# Mutating a Nanobody Against a Bacterial Cupin

The target, a cupin from Pseudomonadota (possibly a single domain): MDNISYKVLLRTDRSWDGECYDPYPSGPPELSLLRYEIPPRAVVPWHRHFAPCVGMVVSGTLHVESRSGLWRVLEAGDALPEMVETAYRGIAGDEPVVVLVFHAGVKGMPTTIFDSP

The starting binder, a nanobody (VHH): QVQLVESGGGMVQPGGSLRLSCAASGFTFSKYYMAWVRRAPGKGPEWVSTISGDGSETYYADSVKGRFTISRDNAKNTLYLQMNSLKPEDTALYYCARLPSEDDGTIESLGPYWGQGTQVTVSS

A model of the two together, with the target as the first chain:
Amino acid sequence: MDNISYKVLLRTDRSWDGECYDPYPSGPPELSLLRYEIPPRAVVPWHRHFAPCVGMVVSGTLHVESRSGLWRVLEAGDALPEMVETAYRGIAGDEPVVVLVFHAGVKGMPTTIFDSP
Amino acid sequence: QVQLVESGGGMVQPGGSLRLSCAASGFTFSKYYMAWVRRAPGKGPEWVSTISGDGSETYYADSVKGRFTISRDNAKNTLYLQMNSLKPEDTALYYCARLPSEDDGTIESLGPYWGQGTQVTVSS
């Protein structure tokens, strides 16, 4: 085999806040991959996802924070096992942030709902 | 600016029916999938049902299939939820939500697009 290698970036049964994921939702599958472009110092408001999903920072620095005060700082190349049904928010650093977010969803089910306007 | 206003909630006994409405303004209503989301006391939001822009596709959470019917009237910019055979576990604040445009590859602004909610209480 030519020098093909891999590195496990994420293997988990729980979100970054330590809570175990529920089983995958049943129903017709709909995978999605979203590219978020977040301006410098912008705040991604409190929101929650409905199916297990993973994020990966492509560029920039993103701070994530739970309502209970847990936090992580993510740099380019970092993967995040997203919180499901529990709200968190993001805060971009001084540079623009690009994040890819994969959802293992169900047709018709929204990927993300914000907690309030 | 986007506005969504829910109405039609109330108190009802188990087995009863209610019809929720959502008046939409500030956007091209027929372009967007619309959803109903509910929040029971002490719980986070739970997806209930979704309908496509032209109304041709409908989806339901398992907990409401066969009892709830989502519909829309694009001429009146109004979304509906017919709720039959109501159970105490259906008690919640019900929100109308705009989902992203149907078009793949469309750049969407990040923003919360939901109303203030209408209360549904099912108790004997």

Numbering runs sequentially along each chain and follows no antibody scheme. The site centers on the target's Lys107 to Pro110 loop and the following strand, which carries Ile113 and Phe114. The binder meets the loop with framework Trp47, CDR2 Thr50 and Tyr59, and CDR3 Leu99, while its Val37, Leu110 and Trp114 lie against the strand. All structures and binding effects described here are computed, not measured.

## 1. G111K/P112E

Binder Gly111 and Pro112, in CDR3, only graze target Phe114. Should we expect G111K/P112E to boost binding?

No, expect a decline. The variant has no reliable binding pose, so contacts cannot show which new charge is responsible. The starting design remains the baseline, the best design so far.

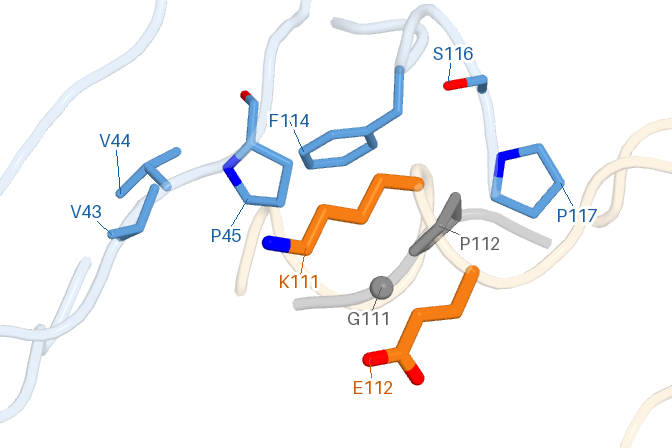
G111K/P112E laid onto the earlier pose near target Val44, Pro45 and Phe114, with old side chains gray, new ones orange and target residues blue. Throughout, dashed lines are the polar contacts of just the one model drawn; the text counts only contacts that most of the models share.

## 2. Y59V

In CDR2, binder Tyr59 rests against target Lys107 and Gly108. Would Y59V be worth keeping?

No, predicted binding declines, and the variant cannot be placed on the target with confidence. Valine is probably too short to cover the loop as a flat aromatic ring does.

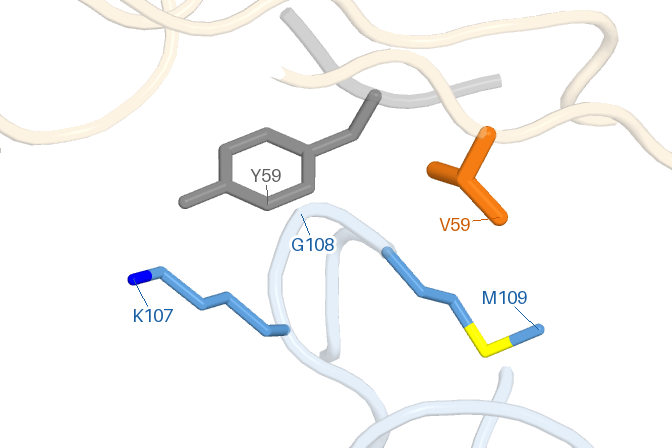
Y59V beside target Lys107, Gly108 and Met109.

## 3. Y33W/G111K

Binder Tyr33, in CDR1, has no lasting target contact, and Gly111 brushes target Phe114. Is Y33W/G111K tolerated without loss of affinity?

Yes, predicted affinity even improves, and this variant becomes the baseline. Trp33 just reaches target Gly108, while Lys111 lies against target Phe114, plausibly through its hydrocarbon stem. Binder Ile107 also gains contact with that ring, although binder Trp114 leaves it and binder Leu110 leaves target Val44. Repacking around Phe114 may explain the gain, but neither mutation can be credited alone.

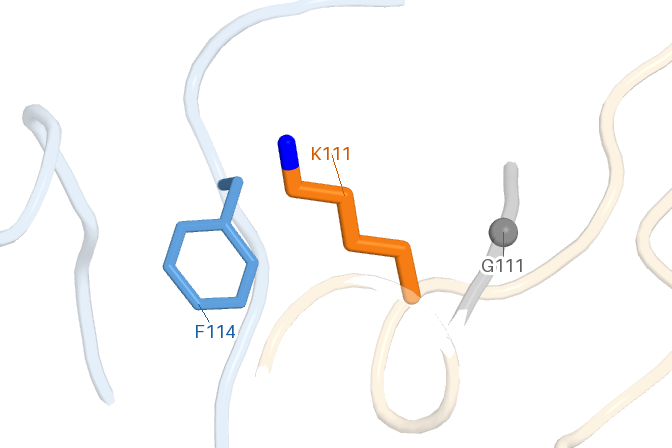
G111K at target Phe114, with the old binder laid onto the new pose.

## 4. P112E

In the new baseline, binder Pro112 makes no consistent target contact. Would you rate P112E as positive, negative or null for affinity?

Strongly negative, by prediction, and no dependable pose emerges. The position lies near target Pro110 and Ile113, nonpolar residues that probably offer a carboxylate little in return for shedding water.

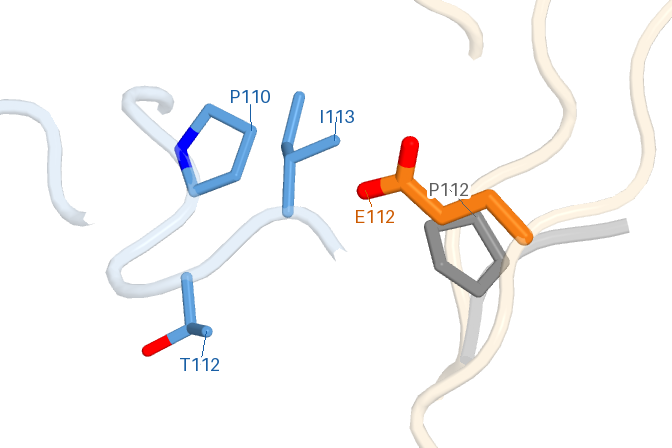
P112E near target Pro110, Thr112 and Ile113.

## 5. S52D

Binder Ser52, in CDR2, has no regular partner on the target. Imagine a variant that differs from the baseline only by S52D. How would its affinity compare?

Predicted affinity is roughly unchanged. Aspartate finds no partner either, which may be why its charge matters little. Binder Pro45 loses contact with target Ile113 at no evident cost. Serine stays.

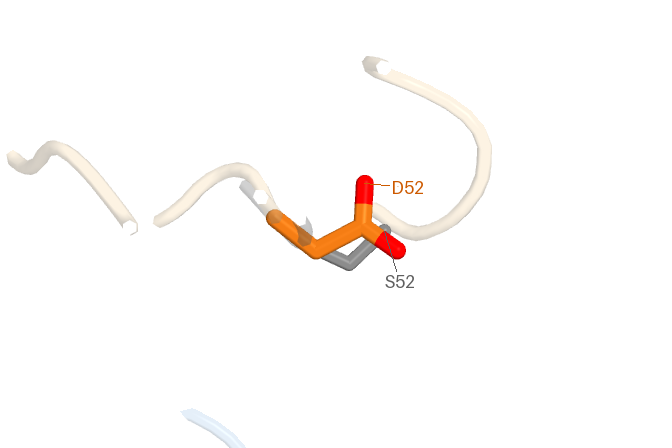
S52D, with no target residue close enough to draw.

## 6. D104E

Binder Asp104, in CDR3, does not steadily touch the target. Should we expect D104E to boost binding?

Yes, a boost is predicted, and D104E joins the baseline. Glutamate keeps the charge and adds a methylene group, yet it too stays off the target. The contacts do not explain this gain.

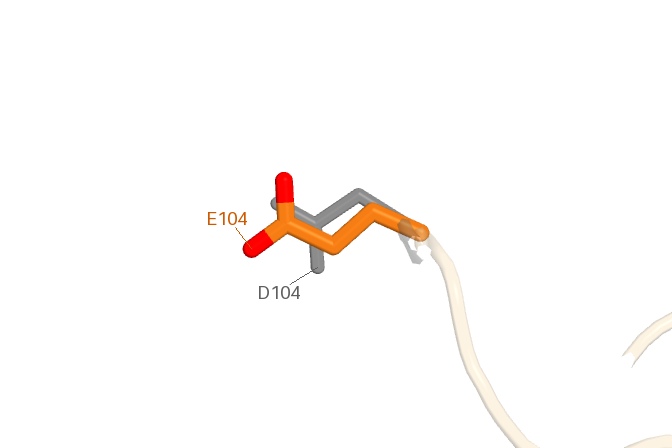
D104E, with no target residue within drawing range.

## 7. Y59W/L99I

Binder Tyr59 covers target Lys107 and Gly108, and CDR3 Leu99 sits on target Pro110. If Y59W/L99I were adopted, would it be worth keeping?

No, modelled binding declines sharply. Trp59 keeps the old contacts, reaches target Pro28 and hydrogen bonds to the backbone of target Lys107, and Ile99 still meets Pro110. However, binder Trp47 loses target Gly108. The larger ring may displace its neighbor, or the branching of isoleucine may fit poorly; this variant cannot separate the two.

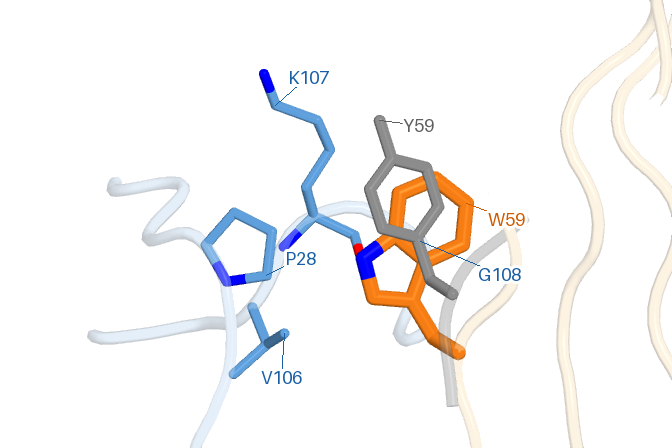
Y59W among target Pro28, Val106, Lys107 and Gly108.

## 8. I107E/K111D

In CDR3, binder Ile107 touches target Pro45 and Phe114, and binder Lys111 shares the latter. Is I107E/K111D tolerated without loss of affinity?

No, much of the predicted affinity is lost. Glu107 ends up near the like charge of target Glu37, and Asp111 disengages. Binder Trp47 and Leu99 lose target Phe50 and Pro110, respectively, and new framework contacts with target Ile113 and Asp115 do not compensate. Lost nonpolar packing and charge repulsion probably both contribute.

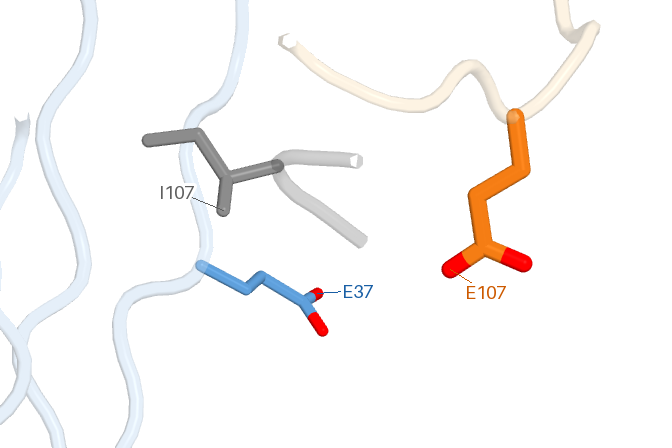
I107E near target Glu37, with the old binder laid onto the new pose.

## 9. L99V/I107E

Binder Leu99 contacts target Pro110, while binder Ile107 spans target Pro45 and Phe114. Is L99V/I107E positive, negative or null for affinity?

Negative, by a wide computed margin. The shorter Val99 no longer holds Pro110, Glu107 only skims target Pro45, and the binder's own Pro45 loses target Ile113. Both mutations remove hydrophobic contact, so either could account for the drop.

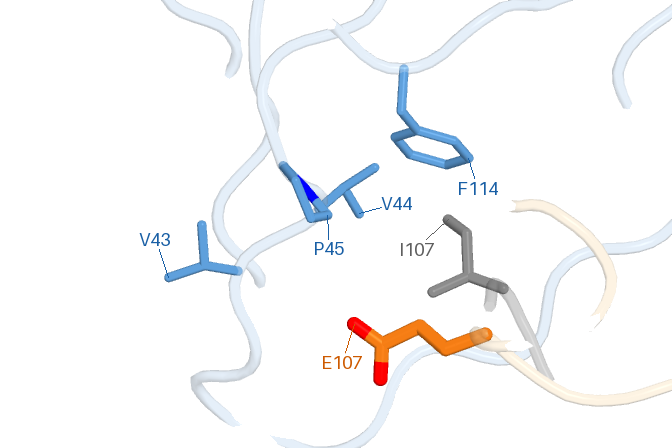
I107E beside target Val43, Val44, Pro45 and Phe114.

## 10. P112I

In the current baseline, binder Pro112 lightly touches target Thr112. Imagine a variant differing only by P112I. How would its affinity compare?

Its predicted affinity is higher, and P112I is carried forward. Ile112 settles against target Phe50 and Pro110. A branched hydrocarbon side chain seems to cover a nonpolar patch that proline leaves unused.

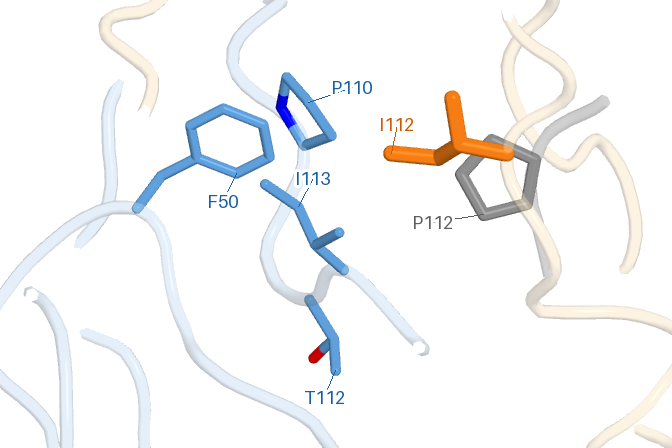
P112I with target Phe50, Pro110, Thr112 and Ile113.

## 11. Y59F

Binder Tyr59 still lies along target Lys107 and Gly108. Should we expect Y59F, which removes its hydroxyl, to boost binding?

No, expect essentially no change. Phenylalanine keeps both contacts, suggesting that the ring does the work and the hydroxyl adds little. The baseline retains tyrosine.

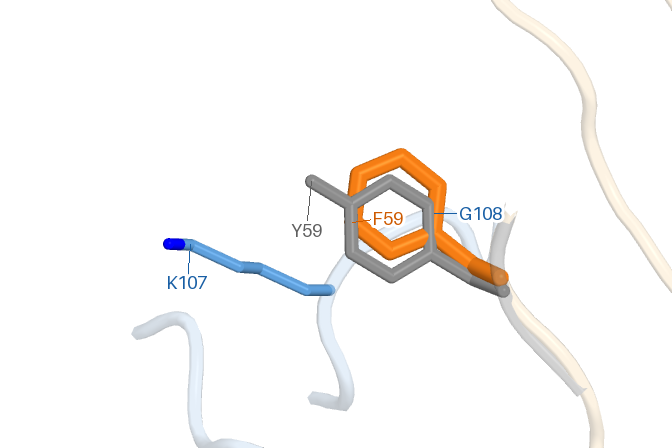
Y59F beside target Lys107 and Gly108.

## 12. I112K

Binder Ile112 rests on target Phe50 and Pro110. If I112K were adopted, would it be worth keeping?

No, predicted binding falls steeply. Lys112 touches target Pro110 and Ile113 and hydrogen bonds to the backbone of target Thr112, but gives up Phe50. In the framework, binder Pro45 trades target Ile113 for Phe50, binder Val37 leaves Phe50, and binder Gly44 loses its backbone hydrogen bond to target Glu85. The new bond apparently cannot repay these losses and the cost of a charge in a nonpolar patch.

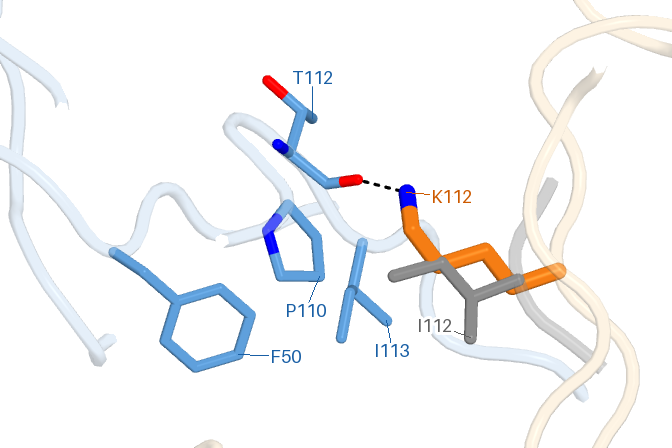
I112K with target Phe50, Pro110, Thr112 and Ile113.

## 13. Y59D

The ring of binder Tyr59 covers target Lys107 and Gly108. Is Y59D tolerated without loss of affinity?

No, the predicted loss is large, and the binding pose becomes uncertain. Although aspartate could in principle pair with lysine, the results for valine, phenylalanine and aspartate together suggest that this spot needs a broad packing surface.

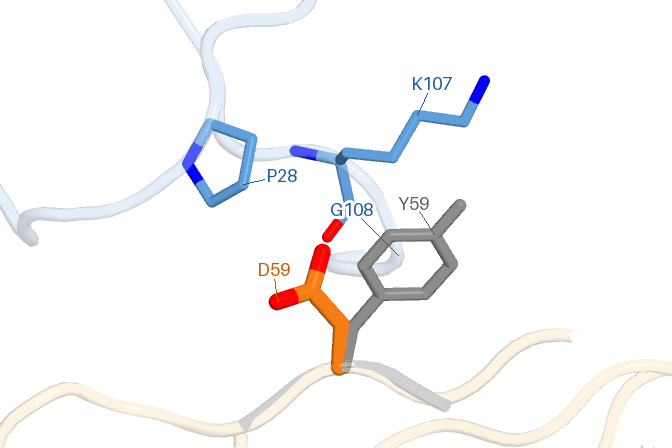
Y59D laid onto the earlier pose, near target Pro28, Lys107 and Gly108.

## 14. T50V

Binder Thr50, in CDR2, touches target Gly108 and hydrogen bonds to its backbone. Would you rate T50V as positive, negative or null for affinity?

The prediction is strongly negative. Valine has nearly the same shape and still touches Gly108, but cannot form the bond. The pose shifts: binder Trp33 moves against Gly108, while binder Val37, Gly44 and Pro45 lose target Phe50, Glu85 and Arg48, respectively. The threonine hydroxyl probably helps hold the whole interface in register.

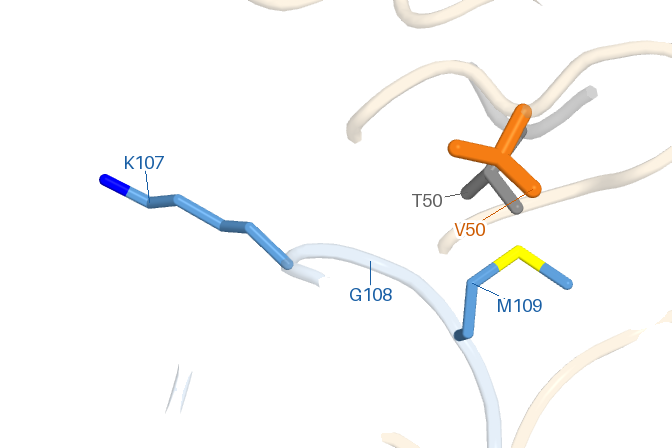
T50V beside target Lys107, Gly108 and Met109.

## 15. L99F

Binder Leu99 leans on target Pro110. Picture a variant that differs from the baseline only by L99F. How would its affinity compare?

Its computed affinity is far lower. Phe99 still meets Pro110, but binder Ile112 loses target Phe50. The bulkier ring may disturb neighboring CDR3 packing even while keeping its own contact.

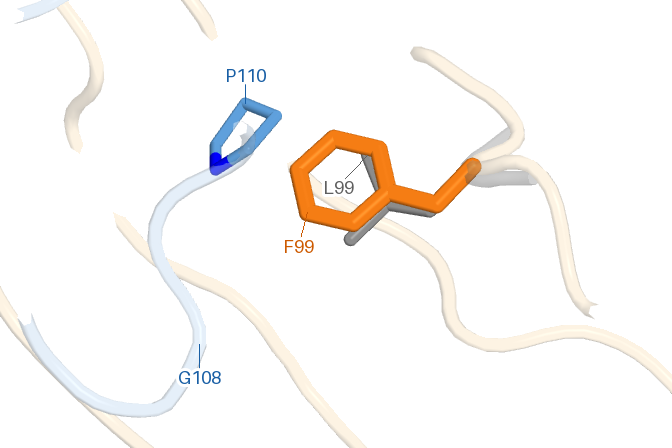
L99F near target Gly108 and Pro110.

## 16. T50Y

Binder Thr50 sits close enough to target Gly108 to hydrogen bond with its backbone. Should we expect T50Y to boost binding?

No, expect a steep decline, with no well-defined pose. Tyrosine also has a hydroxyl, but carries it at the far end of a ring that is probably too large for this space.

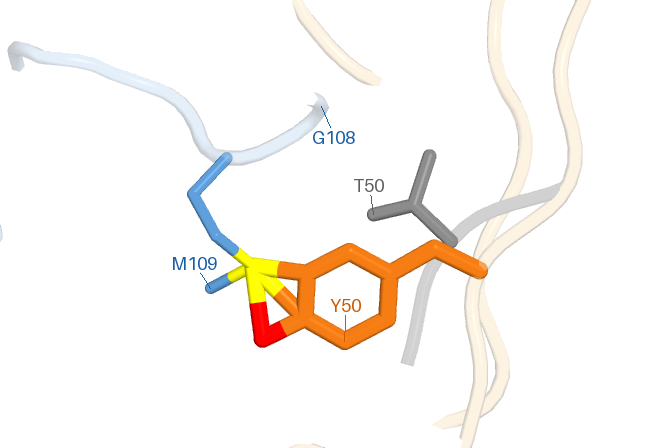
T50Y near target Gly108 and Met109.

## 17. T50E

The small, neutral Thr50 of the binder engages the backbone of target Gly108. If T50E were adopted, would it be worth keeping?

No, predicted binding is much weaker, and no trustworthy pose is found. Glutamate is longer and, when charged, cannot donate a hydrogen bond, so it likely matches neither the space nor the backbone partner.

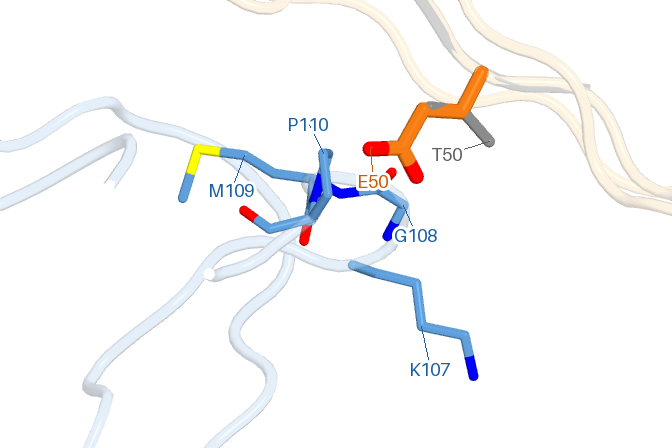
T50E laid onto the earlier pose, beside target Lys107, Gly108, Met109 and Pro110.

## 18. I107E/I112K

Binder Ile107 contacts target Pro45 and Phe114, and binder Ile112 contacts target Phe50 and Pro110. Is I107E/I112K tolerated without loss of affinity?

No, modelled affinity drops greatly, and the baseline stands. Without a reliable pose the new contacts are unknown, but placing charges against both nonpolar patches is a likely cause, in line with the earlier variants at these positions.

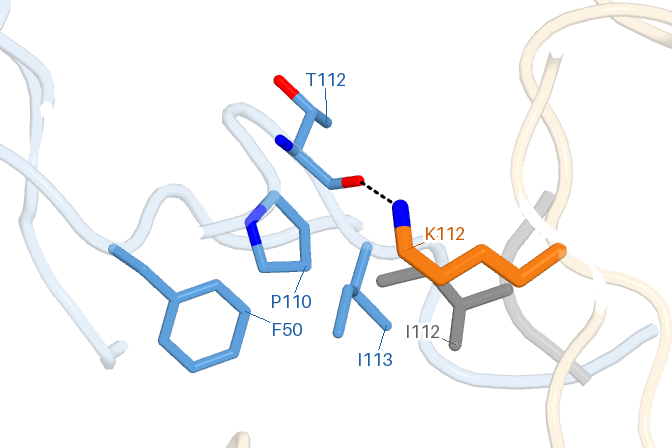
I112K near target Phe50, Pro110, Thr112 and Ile113.

## The best design and what the target favors

The best design carries Y33W/D104E/G111K/P112I. Its interface is modelled with confidence, and it is predicted to bind far better than the starting nanobody.

Its sequence: QVQLVESGGGMVQPGGSLRLSCAASGFTFSKYWMAWVRRAPGKGPEWVSTISGDGSETYYADSVKGRFTISRDNAKNTLYLQMNSLKPEDTALYYCARLPSEDEGTIESLKIYWGQGTQVTVSS

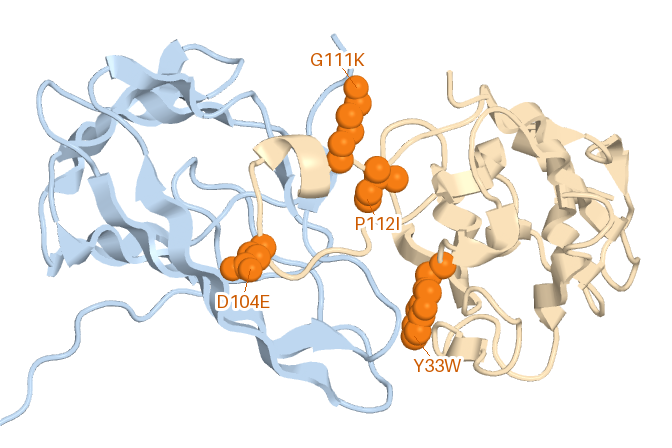
The final complex, with the target pale blue, the binder pale orange and the Y33W/D104E/G111K/P112I side chains as orange spheres.

Along the target's Lys107 to Pro110 loop, the predictions favor a close fit: the small hydroxyl-bearing threonine at binder position 50, tyrosine or phenylalanine at 59, and leucine at 99. Binder Trp47 also covers this loop, and binder Val37, Gly44, Pro45, Asp62 and Trp114 extend the interface, though none of these framework residues is tested by mutation.

On the nonpolar patches, they favor hydrophobic CDR3 side chains: Ile107 against target Pro45 and Phe114, and Ile112 against target Phe50 and Pro110, with the untested Leu110 against target Tyr36 and Phe114. Binder Trp33 and Lys111 are favored as a pair, and Glu104 for reasons the contacts do not reveal.

The predictions argue against the charged replacements tried at binder positions 50, 59 and 112, and probably 107, which is mutated only alongside other positions. They also disfavor aromatic bulk at 50 or 99, losing the hydroxyl at 50, and losing the ring at 59. An extra contact or hydrogen bond is no assurance of better predicted binding when nearby packing is lost.